Designing a minibinder for a TNase-like protein

The surface this binder covers is a patch of helices, strands and loops on a TNase-like domain-containing protein from Hyphomicrobiales. Along it, nonpolar side chains lie close to charged ones.

Target sequence: MKSVLRIAFAFLLVAPQAGAATYEAVDGNRIIVLDGDTVALPCKKPGRGCAERVRLRDIDAPEVFHPDCAEGLQQGLKAKERLAQLIRGKVVYVERDGHKDIYGRTLGALRIGSSSGVNAGMQLVREDLARPWKAGAAAREERRLWWCGSVQ

Starting binder, 64 residues: EEEESEEDEEEILLLIFLYILELYDEYGEYFDDFEDFLEFLEENSDDNPIFAQALEAFKEFIGQ

Co-folded model of the target and the binder:
């Protein structure tokens, strides 16, 4: 009876552990800012396929690669420039949560100065240069209307 | 409406062209050559036709 109990306890001790977020310190001047919610991390050598794309989790900036309107594109370029300003001259802690989106981009965040520093993406939301991301066609349409101002 | 949409597309084309120029000026040195930069942009554009037009115009502008 005691041996069976020890075996059961040992199984509980081997329970799988959930992955934790990881952090990598990167020179912010070397991060390629593509738009307000997507960056490419520097490569050891430049060229095709070497750069890791990081999608800033939980935010949505106006599109630069797939703009719906000129006003939205202008807002997207403002968000891009602001993100570049936030990280310029800083040590940036790239936070990875261990997942990729359906496009192969790493889901993560950019933390300024330390692994607990200001979340650059959330700073864009505070400045109204990005919106909180929500799934679904209705949420996507709401963000489109916000950027393109069709009813405002 | 259609005229406004066409004007928006022309402005979008110009803005994307200027964006590509700025991106090349800022980050061009991170690529082995010009073709690698263009492939990077193509991979990140997700087959956007207006972006593709701007990229073609950029290629012509640089390739003079």
């Amino acid at each position: 009876m005691k041996s069976v109990l020890r075996i059961a306890f040992a199984f509980l001790l081997v329970a799988p552990q959930a992955g934790a977020a990881t952090y990598e310190a990167v020179d912010g001047n070397r991060i390629i800012v593509l738009d307000g919610d997507t960056v490419a991390l520097p490569c050891k050598k430049p060229g095709r396929g070497c750069a890791e794309r990081v999608r800033l989790r939980d935010i949505d900036a106006p599109e630069v690669f797939h703009p719906d309107c000129a006003e939205g594109l202008q807002q997207g370029l403002k968000a891009k420039e602001r993100l570049a300003q936030l990280i310029r001259g800083k040590v940036v802690y790239v936070e990875r949560d261990g997942h990729k989106d359906i496009y192969g981009r790493t889901l993560g965040a950019l933390r300024i100065g330390s692994s607990s520093g200001v979340n650059a993406g959330m700073q864009l939301v505070r400045e109204d240069l990005a919106r909180p991301w929500k799934a679904g066609a209705a949420a996507r349409e709401e963000r489109r209307l916000w950027w393109c101002g069709s009813v405002q | 409406e259609e005229e406004e949409s066409e004007e928006d597309e022309e402005e979008i084309l110009l803005l994307i062209f200027l964006y590509i120029l700025e991106l090349y000026d800022e980050y061009g040195e991170y690529f082995d050559d010009f073709e690698d930069f263009l492939e990077f942009l193509e991979e990140n554009s997700d087959d956007n036709p207006i972006f593709a037009q701007a990229l073609e115009a950029f290629k012509e502008f640089i390739g003079q």

All structures and binding outcomes here are computational estimates, and none has been measured. Each variant is made from, and compared with, the best design so far, called the template. The first template is the starting binder, which has no reliably modelled position on the target. Mutations always refer to binder residues.

1. What does Leu41→Gly do in the second helix? Prediction: the effect is negative. Neither design docks convincingly, so there are no contacts to compare. Glycine removes a nonpolar side chain and tends to destabilize helices, either of which could matter. The template stays.

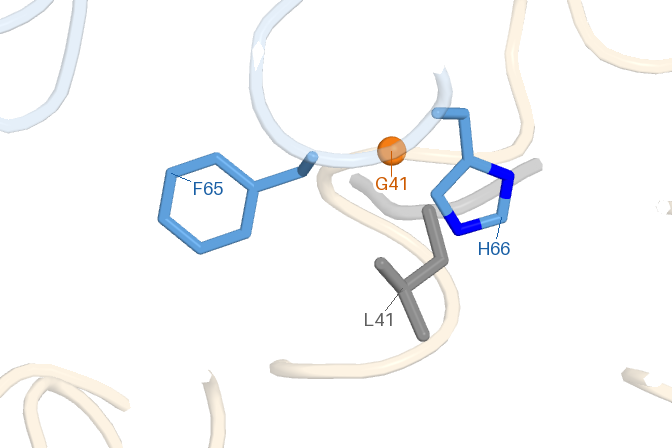
Leu41→Gly near target Phe65 and His66, with the old binder laid onto the new pose; in close-ups the old side chain is gray, the new one orange and target residues blue. Each close-up shows one of several predicted models, with close polar atoms joined by dashes; the text follows the consensus of the predictions, so the two can differ.

2. How does Phe31→Val fare, in the loop after the first helix? Prediction: it is harmful, and is dropped. An aromatic ring gives way to a smaller, branched side chain, but with both placements uncertain, no lost contact can be blamed.

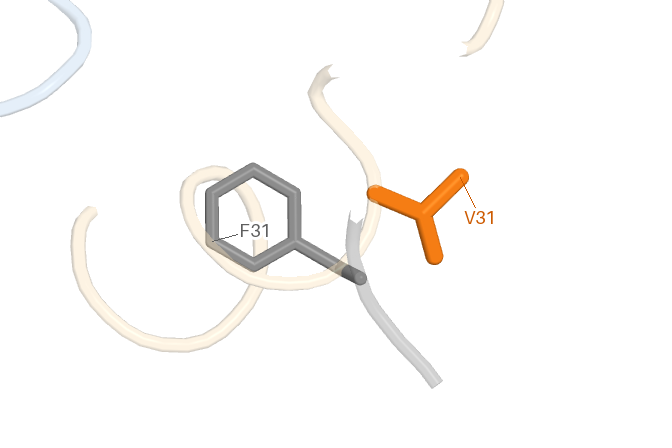
Phe31→Val, with the old binder laid onto the new pose and no target residue close enough to draw.

3. What follows from Tyr19→Val/Glu39→Gln? Prediction: the pair has a negative effect. The first helix loses a ring and its hydroxyl, and the second loses a charge. The binder still lacks a clear position, and the two mutations cannot be judged separately. Neither is kept.

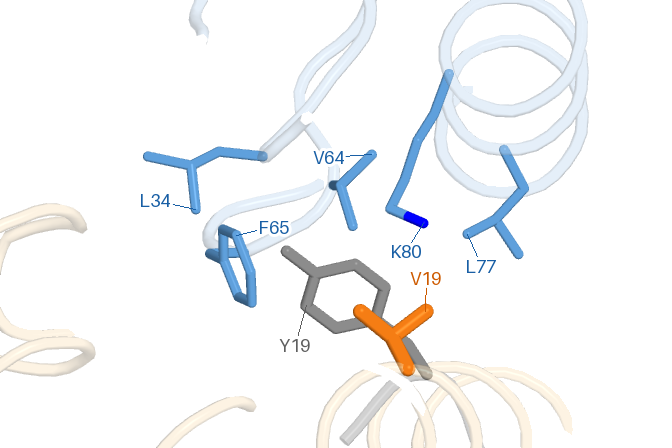
Tyr19→Val with target Leu34, Val64, Phe65, Leu77 and Lys80.

4. What about Glu11→Asp/Tyr27→Asp, both in the first helix? Prediction: together they are harmful, so the template stands. Aspartate is a poor helix former and adds charge to an already acidic binder. These are only possible causes, since no dependable interface emerges.

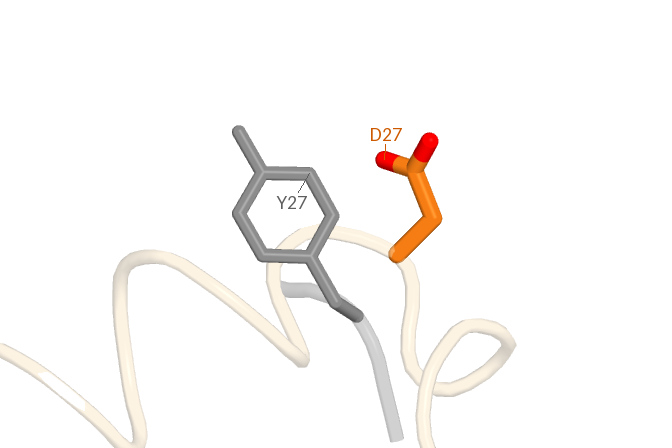
Tyr27→Asp, with the old binder laid onto the new pose and no target residue within drawing range.

5. What happens with Glu29→Tyr, near the end of the first helix? Prediction: the effect on binding is negative, and glutamate stays. Trading an acid for an aromatic ring leaves the docking unresolved, so contacts offer no explanation.

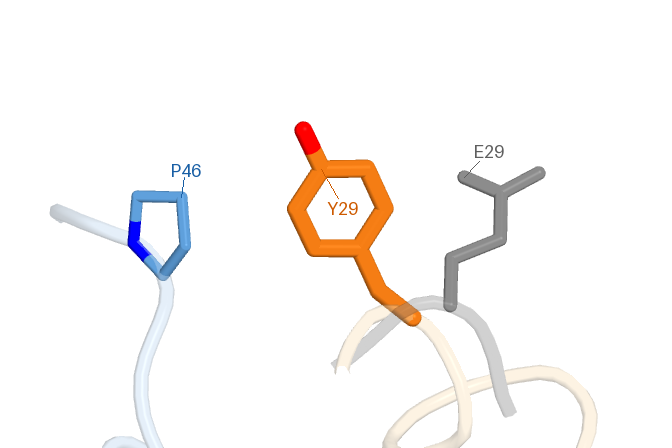
Glu29→Tyr near target Pro46, with the old binder laid onto the new pose.

6. How does the first helix take Ile16→Thr? Prediction: this mutation is harmful and is set aside. Threonine is also branched, but smaller and more polar. It may weaken the binder's nonpolar packing, though neither model is certain enough to show this.

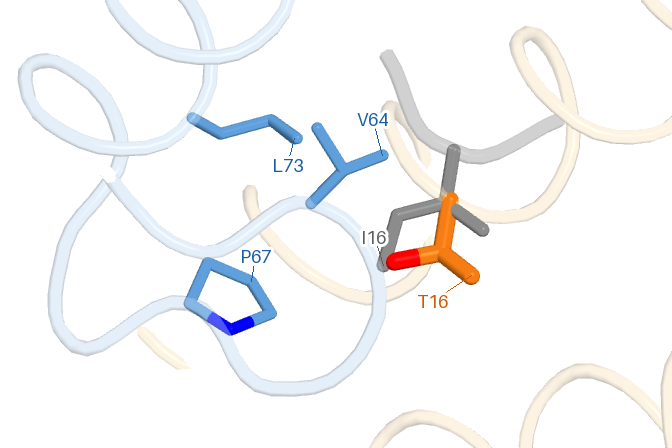
Ile16→Thr with target Val64, Pro67 and Leu73.

7. What comes of Glu11→Arg/Leu23→Gln? Prediction: the effect is strongly positive, and this variant becomes the template. The binder now has a well-defined position, with both new residues on its first helix facing the target. Arg11 rests against target Ala70. Gln23 hydrogen-bonds to the backbone of target Val33 and to Lys80, against which it also packs. An amide can make bonds that leucine cannot, and arginine plausibly suits the neighborhood of target Glu71 better than an acid does. The mutations arrive together, so they share the credit.

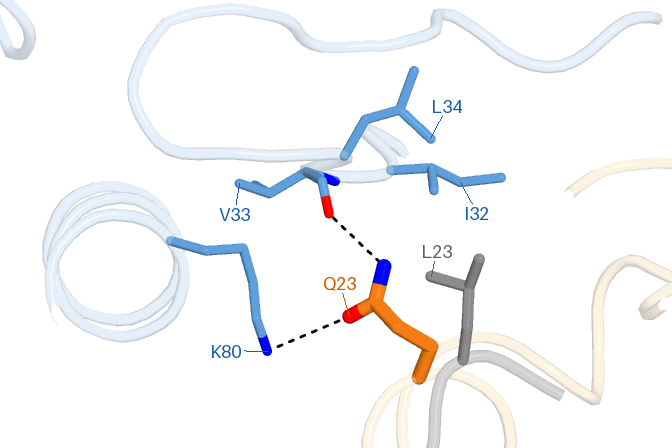
Leu23→Gln with target Ile32, Val33, Leu34 and Lys80.

8. What is the effect of Asp8→Ala/Gln23→Ser? Prediction: the pair is harmless but brings no gain, so it is not adopted. Ala8 gives up a hydrogen bond to the backbone of target Ala70, but also removes a negative charge close to Glu71. Ser23 keeps the bond to target Lys80 while losing the packing there and the bond to Val33. Elsewhere, binder Asp46 gains contact with target His66, and binder Phe51 leaves target Val64. The gains and losses may cancel.

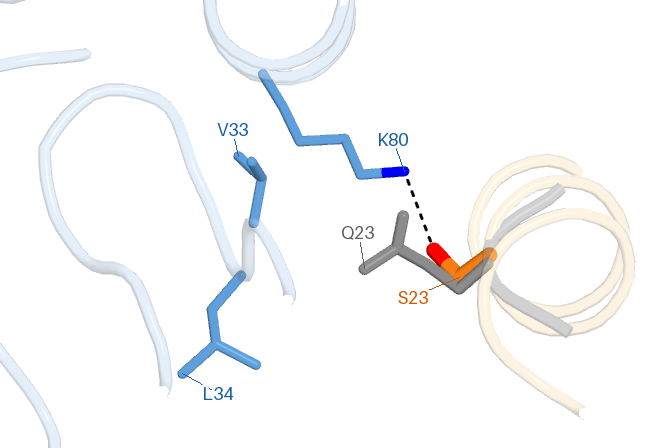
Gln23→Ser with target Val33, Leu34 and Lys80.

9. How does Leu41→Lys fare? Prediction: it is very harmful, and leucine stays. In the template, Leu41 lies against target Phe65; with lysine, the whole binder loses its reliable placement. Since glycine is also unfavorable here, the position probably needs nonpolar bulk, whether to meet the ring or to support the binder's fold.

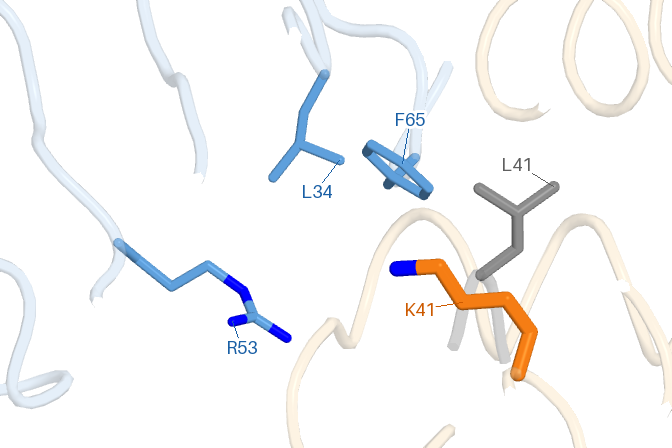
Leu41→Lys with target Leu34, Arg53 and Phe65, the variant laid onto the earlier design's pose.

10. What does Tyr30→Ile do at the end of the first helix? Prediction: the effect is neutral, and the template is unchanged. Tyrosine hydrogen-bonds to the backbone of target Asn29 and packs against Arg30. Isoleucine loses the bond, keeps Arg30 and adds Ile32, while several contacts elsewhere shift. Nonpolar packing appears able to stand in for the hydrogen bond.

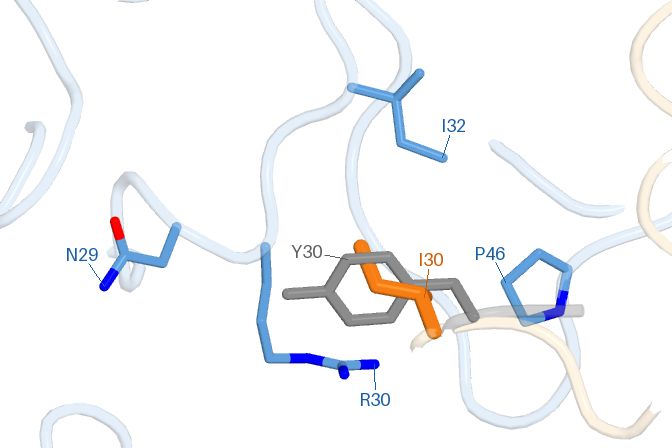
Tyr30→Ile with target Asn29, Arg30, Ile32 and Pro46.

11. What about Phe51→Leu, in the third helix? Prediction: the effect is negative, so phenylalanine is retained. Its ring spans target Val64 and Phe65, whereas leucine reaches only Phe65. Binder Gln23, Tyr27 and Asn44 also lose packing on target Lys80, Val33 and Phe65, respectively. New contacts, including a salt bridge from binder Asp46 to target Arg53, do not appear to compensate. The larger ring may seat the whole binder better.

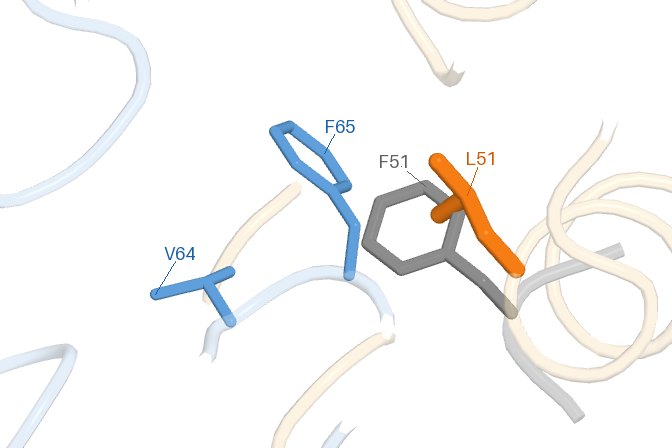
Phe51→Leu with target Val64 and Phe65.

12. What follows from Asp46→Arg, in the loop between the second and third helices? Prediction: it is harmless, with no advantage, and is not carried forward. Aspartate only grazes target His66, while the longer arginine reaches Tyr103. Tolerance of a reversed charge suggests that this side chain contributes little in this template.

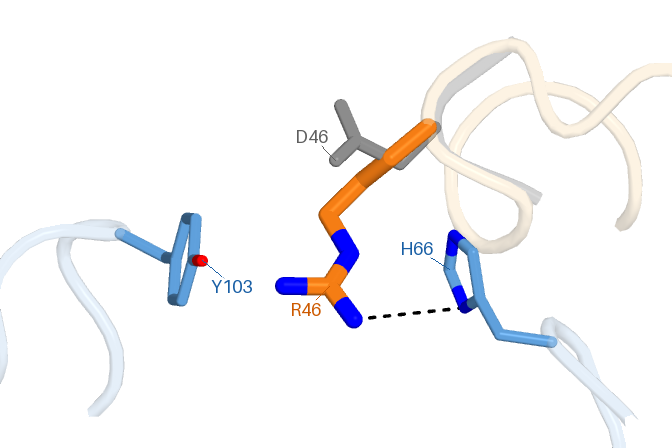
Asp46→Arg with target His66 and Tyr103.

13. How does the same loop respond to Asn48→Gly? Prediction: the mutation is helpful, giving a new template. Asparagine packs against target Phe65 and His66, which glycine hardly reaches. However, binder Asn44 moves from target Phe65 to Arg53, and binder Asp46 forms a salt bridge with Arg53. A hydrogen bond to target His66 passes from the backbone of binder Ser45 to that of Asp46. Glycine's flexibility may let the loop settle more comfortably. Binder Phe51 loses target Val64 here too, so that loss alone is unlikely to explain variant 11.

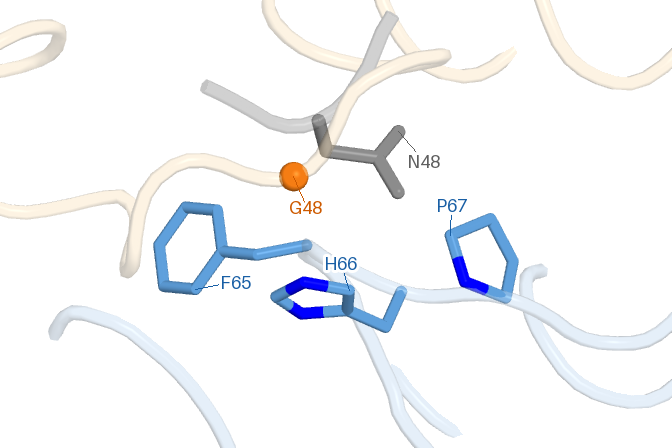
Asn48→Gly with target Phe65, His66 and Pro67.

14. What happens with Glu4→Tyr, in the binder's N-terminal loop? Prediction: the effect is positive, and this variant takes over as the template. Glutamate has no lasting contact with the target, whereas tyrosine hydrogen-bonds to the backbone of target Pro67. This probably adds an anchor at the edge of the interface. Removing an acid near target Asp68 may also help.

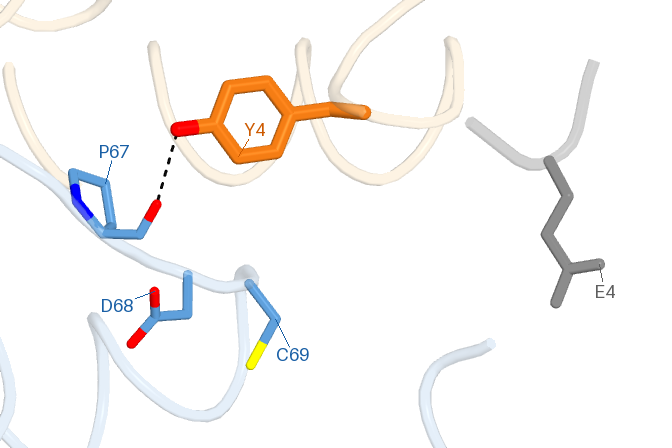
Glu4→Tyr with target Pro67, Asp68 and Cys69, the old binder laid onto the new pose.

15. What does Ile12→Tyr do in the first helix? Prediction: it is harmful, and isoleucine remains. Both residues pack against target Cys69, Ala70 and Leu73. Tyrosine adds contact with Pro67 and a hydrogen bond to the Cys69 backbone, while binder Asp8 loses its packing on Ala70. The contacts do not readily explain the decline, though the ring may crowd a site that isoleucine already fills.

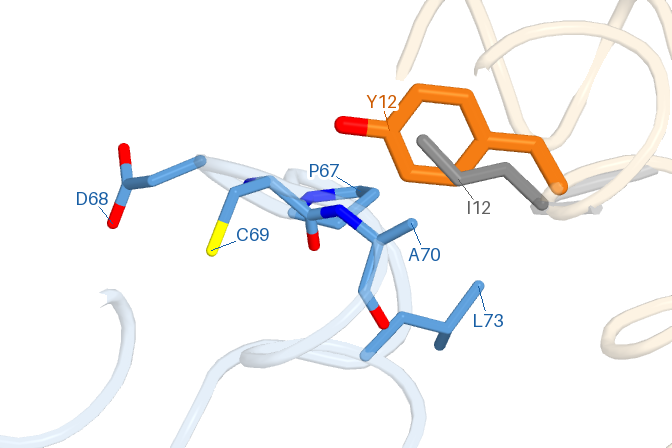
Ile12→Tyr with target Pro67, Asp68, Cys69, Ala70 and Leu73.

16. What comes of Ile16→Gln/Tyr30→Ala? Prediction: the effect is strongly negative, and the pair is rejected. The binder no longer docks convincingly. In the template, Ile16 only brushes target Leu73, while Tyr30 engages target Asn29 and Arg30. A polar residue at 16 may disturb the binder's own packing, as threonine might, and alanine at 30 lacks the bulk of tyrosine or isoleucine. Either or both could be responsible.

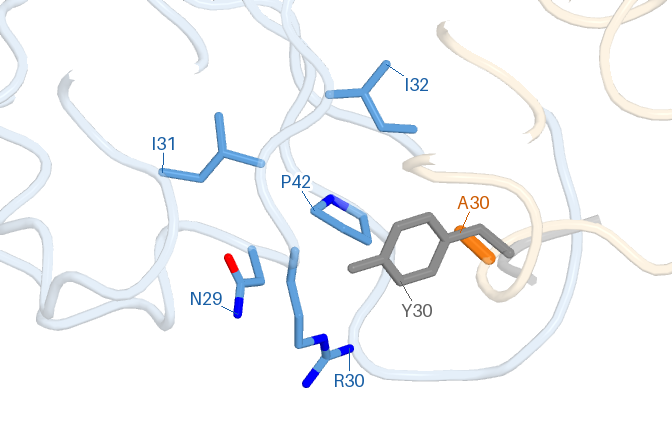
Tyr30→Ala with target Asn29, Arg30, Ile31, Ile32 and Pro42, the variant laid onto the earlier design's pose.

The best design overall is variant 14, carrying Glu4→Tyr/Glu11→Arg/Leu23→Gln/Asn48→Gly. It has a confidently modelled interface and is predicted to bind far better than the starting binder.

Final sequence: EEEYSEEDEERILLLIFLYILEQYDEYGEYFDDFEDFLEFLEENSDDGPIFAQALEAFKEFIGQ

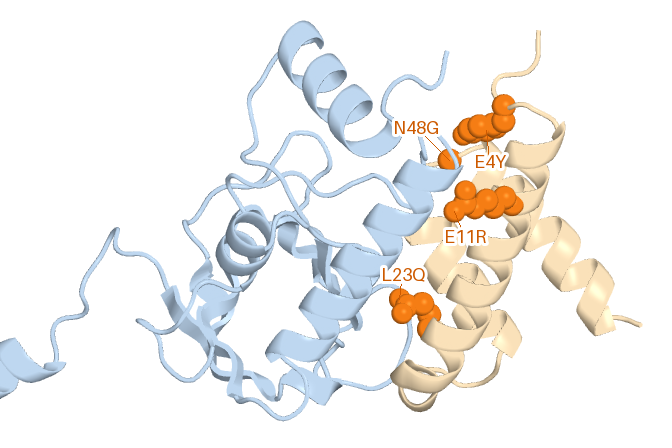
The whole final complex, with the target pale blue, the binder pale orange and side chains that differ from the start as orange spheres.

What does this target want from a binder? The predictions favor a nonpolar center. Binder Ile12, Leu15 and Tyr19 cover the stretch around target Leu73 and Leu77, while Tyr19 and Phe51 meet target Phe65. Binder Tyr27, Phe31 and Phe40 gather on target Ile32. Several of these roles rest on the final model alone, without an isolated mutation to test them.

Around that center, the predictions favor matched polar groups. Binder Arg11 forms a salt bridge with target Glu71 and a hydrogen bond to Gln74. Binder Gln23 bonds to target Val33 and Lys80, and Tyr4 to the backbone of target Pro67. Binder Glu26, Glu39 and Asp46 pair with target Arg88, Arg48 and Arg53, respectively. Glycine is preferred over asparagine at binder position 48, and either tyrosine or isoleucine serves at 30.

The predictions argue against glycine or lysine at binder position 41, polar replacements at 16, smaller side chains at 31 and 51, and tyrosine at 12 or 29. They favor side chains that fit their sites, even where an alternative makes more contacts.